User: A tryptophan sits on a strand of my target, a Burkholderiales integrase, near an acidic helix and a glycine-containing loop. What does this site want from an antibody Fv?

Target: MKPVPLAPDTKRDALRDGLLATVDLLKRRRAAEIAEKTIDEYVALHWLEWHGGSLRLTTTGENMCRHLTSQLDRITPRPAY

Starting Fv: VH: QVQLQESGPGLVKPSETLSLTCTVSGFSHSNYKDHWVRQAPGKGLEWLGVIDGGGSASYNTPFTSRLTISVDTSKNQFSLKLSSVTAADTAVYYCAREYAYSIPHWGQGTLVTVSS VL: EIVLTQSPDFQSVTPKEKVTITCRASQSGNNQRHWYQQKPDQSPKLLIKHISWLRSGIPSRFSGSGSGTDFTLTINSLEAEDAATYYCQQLGSSSSTFGQGTKLEIK

Advisor: The structures and the effect of each change are inferred from computation, not measured. Numbering runs sequentially along each chain. At the start, VL His50 and VL Trp53 lie against target Trp50, while the third VH loop meets the helix. Each trial is compared with the template, the best design so far.

User: Does changing VH isoleucine 103 to valine make a tighter or looser binder?

Advisor: Neither; predicted affinity matches the template's, so isoleucine stays. This CDR-H3 position makes no lasting target contact with either side chain.

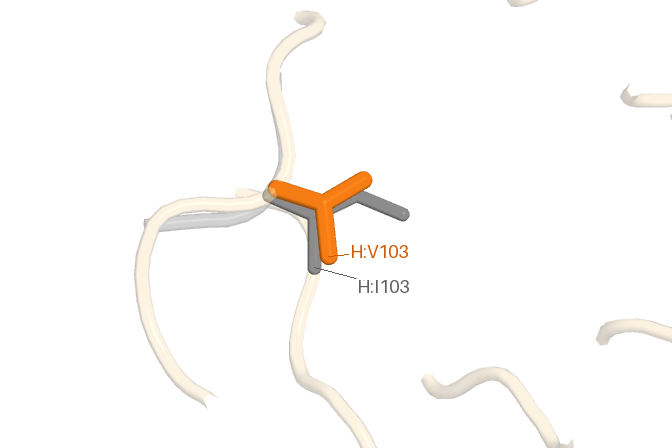
VH isoleucine 103 to valine, with the old side chain gray and the new orange; target residues, otherwise blue, are too distant to appear. These views use one predicted model apiece and draw its polar contacts as dashes; the text follows the consensus of the predictions, so the two can differ.

User: Does VH tyrosine 99 to glutamate tend to improve or spoil binding?

Advisor: It is predicted to spoil it badly, and is dropped. In CDR-H3, Tyr99 rests on target Asp40, Glu41 and Ala44; with glutamate, the Fv cannot be placed reliably. Losing the ring and bringing negative charge toward two acids may both hurt.

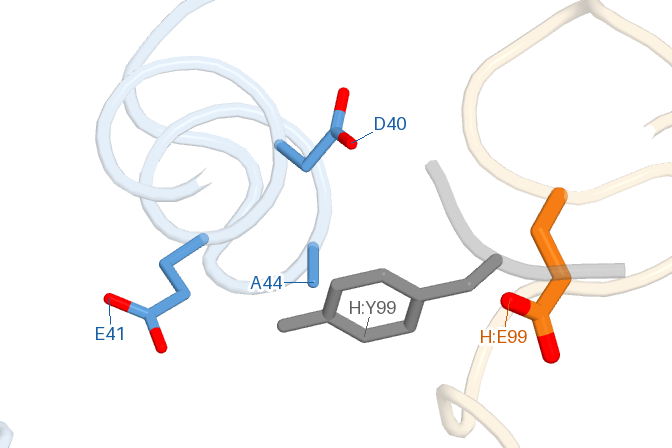
VH tyrosine 99 to glutamate, with target Asp40, Glu41 and Ala44.

User: Would you call VH serine 30 to threonine stronger or weaker?

Advisor: Predicted binding is comparable, so serine stays. Neither residue steadily reaches the target from this spot in CDR-H1.

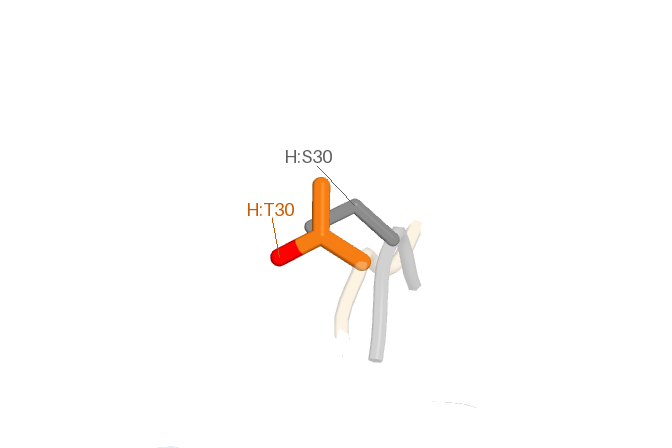
VH serine 30 to threonine, with no target residue in range.

User: Suppose VH histidine 29 changes to glutamate. Is binding predicted to drop?

Advisor: No, it is predicted to rise, and this becomes the template. In CDR-H1, histidine leans on target Glu41, whereas glutamate forms a salt bridge with target Lys11. That attraction apparently outweighs the repulsion from Glu41, which remains close.

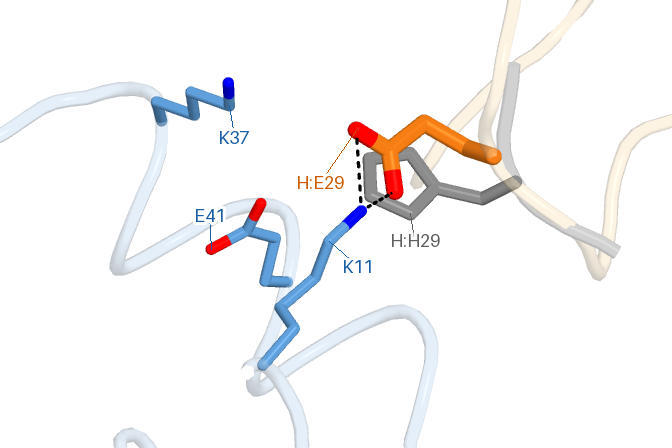
VH histidine 29 to glutamate, with target Lys11, Lys37 and Glu41.

User: Is VL lysine 49 to valine worth synthesizing for tighter binding?

Advisor: No, predicted binding is far worse, so lysine stays. This framework residue lies against target Glu36 and forms salt bridges with it and target Asp40. Short, neutral valine cannot make such bridges, and no dependable binding arrangement emerges.

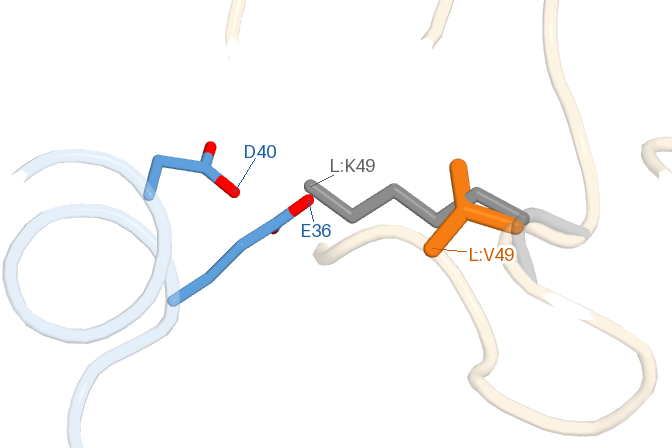
VL lysine 49 to valine, overlaid on the earlier pose, with target Glu36 and Asp40.

User: Is VH glycine 53 to glutamate likely to gain or lose affinity?

Advisor: Affinity is expected to hold, and the template stands. This CDR-H2 position has no stable target contact before or after.

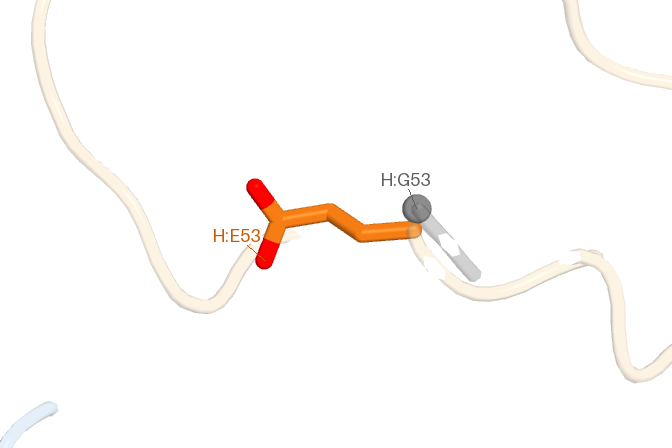
VH glycine 53 to glutamate, with no target residue nearby.

User: Is the binder tighter or looser with VH alanine 100 changed to leucine?

Advisor: Looser, by prediction, so alanine stays. In CDR-H3, it nestles against target Asp40 and Val43; leucine meets Asp40 and Ala44 instead. VH Glu29 also loses its bridge to target Lys11, and VH Asn31 its hydrogen bond to the backbone of target Ala44. The extra bulk probably nudges CDR-H1 away.

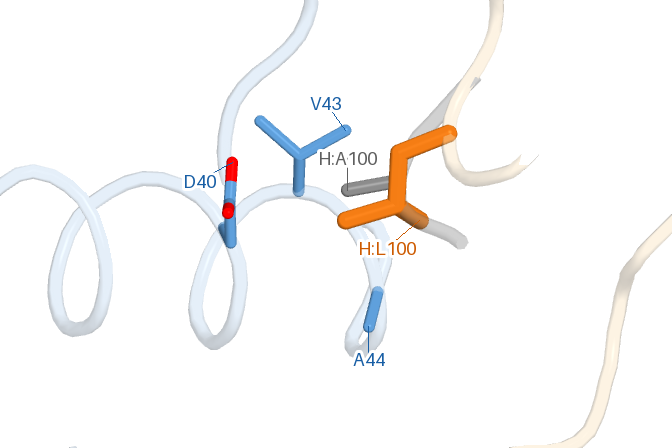
VH alanine 100 to leucine, with target Asp40, Val43 and Ala44.

User: Does VL isoleucine 51 to tyrosine improve binding or spoil it?

Advisor: It seems to do neither in the predictions, and isoleucine remains. Both CDR-L2 side chains cover target Gly52 and Gly53, suggesting that this loop accommodates either shape.

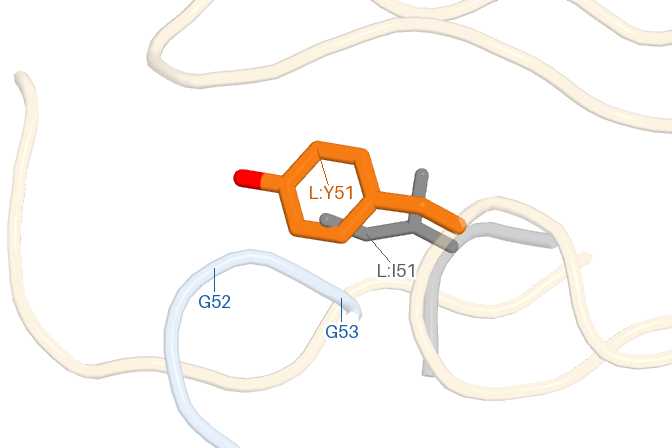
VL isoleucine 51 to tyrosine, with target Gly52 and Gly53.

User: If VH tyrosine 101 changes to arginine, is the binder stronger or weaker?

Advisor: Stronger, as modelled, and this becomes the template. The CDR-H3 tyrosine presses on target Val43, which arginine only grazes, so contacts do not explain the gain. A positive charge may suit the acidic helix from a distance.

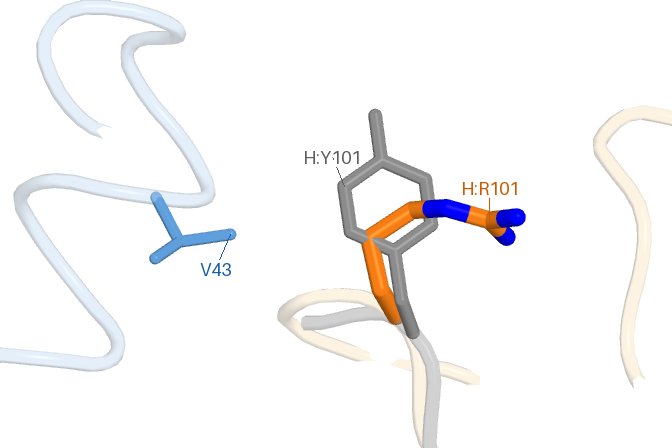
VH tyrosine 101 to arginine, with target Val43.

User: Assume VH tyrosine 99 changes to phenylalanine. Does binding drop?

Advisor: No, it is predicted to stay level, and tyrosine is kept. Both rings rest on target Asp40 and Ala44, so the hydroxyl looks dispensable.

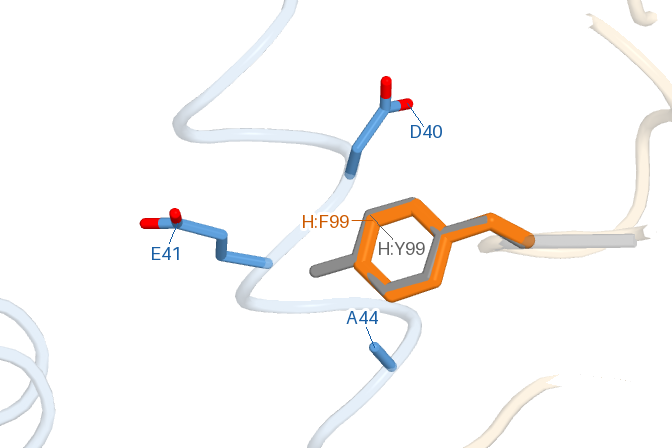
VH tyrosine 99 to phenylalanine, with target Asp40, Glu41 and Ala44.

User: On the current template, is VH tyrosine 99 to glutamate worth making?

Advisor: No, it is again predicted to bind far worse and is discarded. The ring that covers target Asp40 and Ala44 is gone, and the complex has no trustworthy arrangement, even with VH Glu29 and Arg101 present.

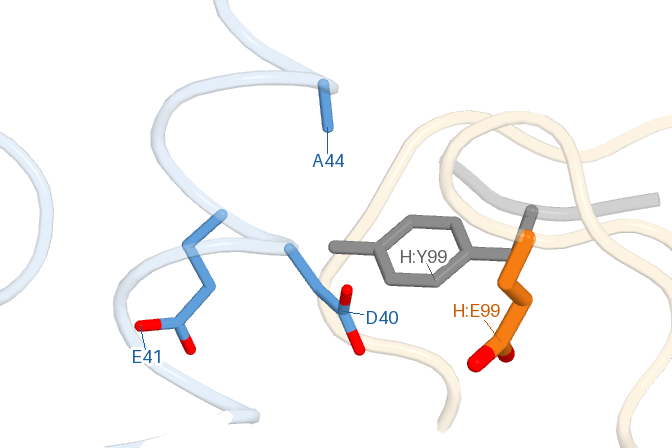
VH tyrosine 99 to glutamate, beside target Asp40, Glu41 and Ala44.

User: Assess whether VL asparagine 31 to glycine gains or loses affinity.

Advisor: Likely neither; computed affinity holds, and asparagine stays. From CDR-L1 it only brushes target Gly52, so glycine gives up little in losing that contact.

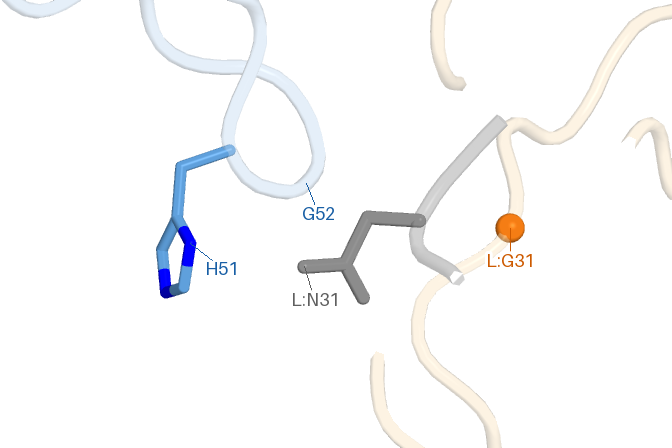
VL asparagine 31 to glycine, with target His51 and Gly52.

User: Is VL serine 56 to threonine tighter or looser than the template?

Advisor: Predicted affinity is about equal, so serine remains. Threonine keeps this CDR-L2 position's backbone hydrogen bond to target Glu36 and adds one from its side chain. VL Gln32 also gains one to the backbone of target Trp50. Extra hydrogen bonds need not help, perhaps because they replace bonds to water.

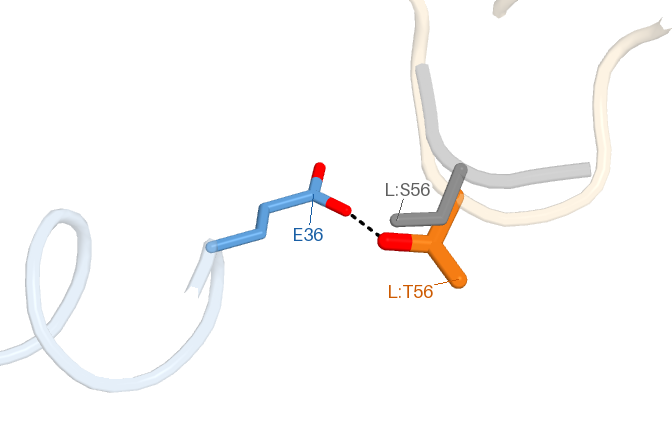
VL serine 56 to threonine, with target Glu36.

User: Would VH asparagine 31 to serine help or harm binding?

Advisor: It is predicted to do neither, leaving the template unchanged. The CDR-H1 asparagine sits against target Ala44 and hydrogen-bonds to its backbone, while serine hardly reaches it. That bond appears expendable.

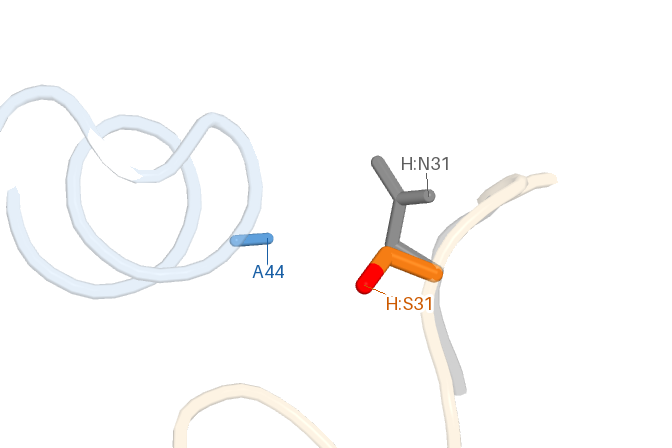
VH asparagine 31 to serine, with target Ala44.

User: Would VH arginine 101 to asparagine give a stronger or weaker binder?

Advisor: Weaker, by prediction, so arginine stays. Arginine skims target Val43, and asparagine skims both Val43 and target Trp50. Such faint contacts explain little, but tyrosine and asparagine both trailing arginine fits a benefit from positive charge.

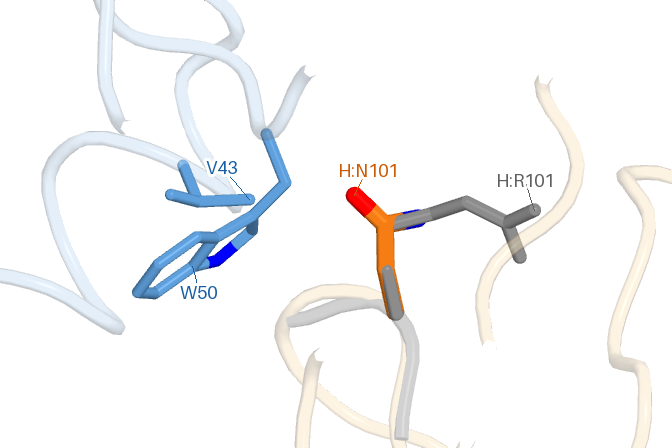
VH arginine 101 to asparagine, with target Val43 and Trp50.

User: Suppose VH tyrosine 99 changes to leucine. Is binding predicted to fall?

Advisor: Yes, it is predicted to fall sharply, so tyrosine stays. The ring lies on target Asp40 and Ala44, while leucine holds no steady contact, though VL Trp53 picks up target Leu55. Hydrophobicity alone seems insufficient without a ring's reach and flat face.

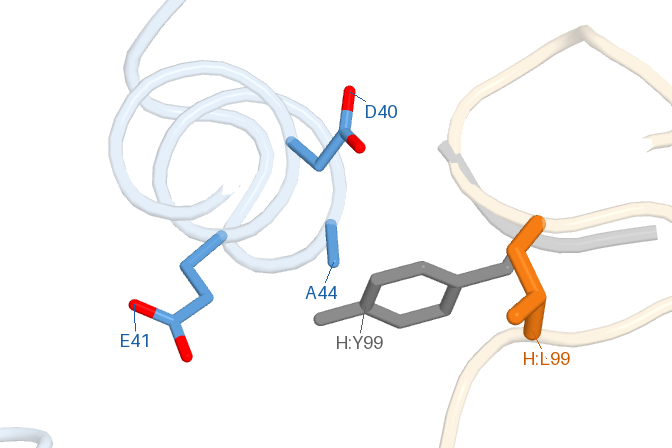
VH tyrosine 99 to leucine, with target Asp40, Glu41 and Ala44.

User: If I want tighter binding, is VL lysine 49 to isoleucine worth synthesizing?

Advisor: No, expected binding is far weaker, and lysine is retained. The bridges to target Glu36 and Asp40 vanish, and the Fv sits differently, with isoleucine against target Leu72. Together with valine's result, this suggests that lysine's charge anchors the pose.

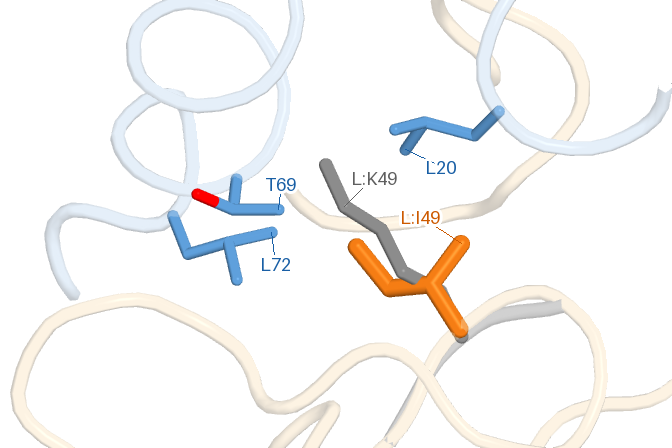
VL lysine 49 to isoleucine, with the old binder overlaid on the new pose beside target Leu20, Thr69 and Leu72.

User: Which design comes out best?

Advisor: The one carrying VH histidine 29 to glutamate and VH tyrosine 101 to arginine. It is predicted to bind far better than the start, with moderate confidence in its interface.

Final Fv: VH: QVQLQESGPGLVKPSETLSLTCTVSGFSESNYKDHWVRQAPGKGLEWLGVIDGGGSASYNTPFTSRLTISVDTSKNQFSLKLSSVTAADTAVYYCAREYARSIPHWGQGTLVTVSS VL: EIVLTQSPDFQSVTPKEKVTITCRASQSGNNQRHWYQQKPDQSPKLLIKHISWLRSGIPSRFSGSGSGTDFTLTINSLEAEDAATYYCQQLGSSSSTFGQGTKLEIK

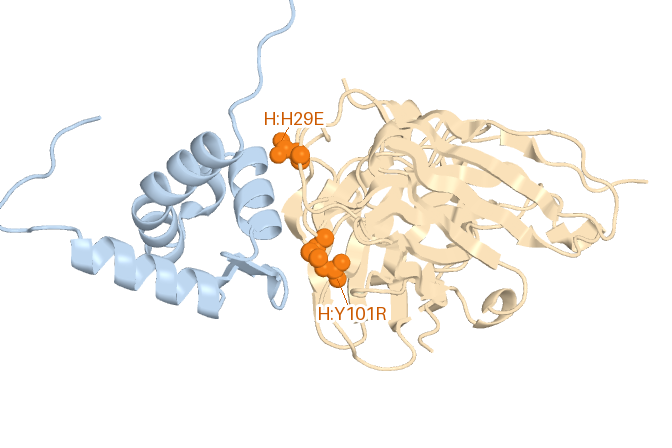
The whole complex, with the target pale blue, the binder pale orange, and VH Glu29 and Arg101 as orange spheres.

User: So what does this target want from a binder?

Advisor: The predictions favor two anchors on the acidic helix: lysine at VL 49, bridging target Glu36 and Asp40, and an aromatic ring at VH 99, over target Asp40 and Ala44. They also favor glutamate at VH 29 to meet target Lys11, small alanine at VH 100, and arginine at VH 101, possibly for its charge.

VL His50 and Trp53 engage target Trp50 in both the starting and final designs, but no trial tests them. VH 31, VL 51 and VL 56 tolerate the changes tried, as do positions with little or no contact other than VH 101.

The predictions argue against valine or isoleucine at VL 49, losing the ring at VH 99, leucine's bulk at VH 100, and the neutral residues tried at VH 101.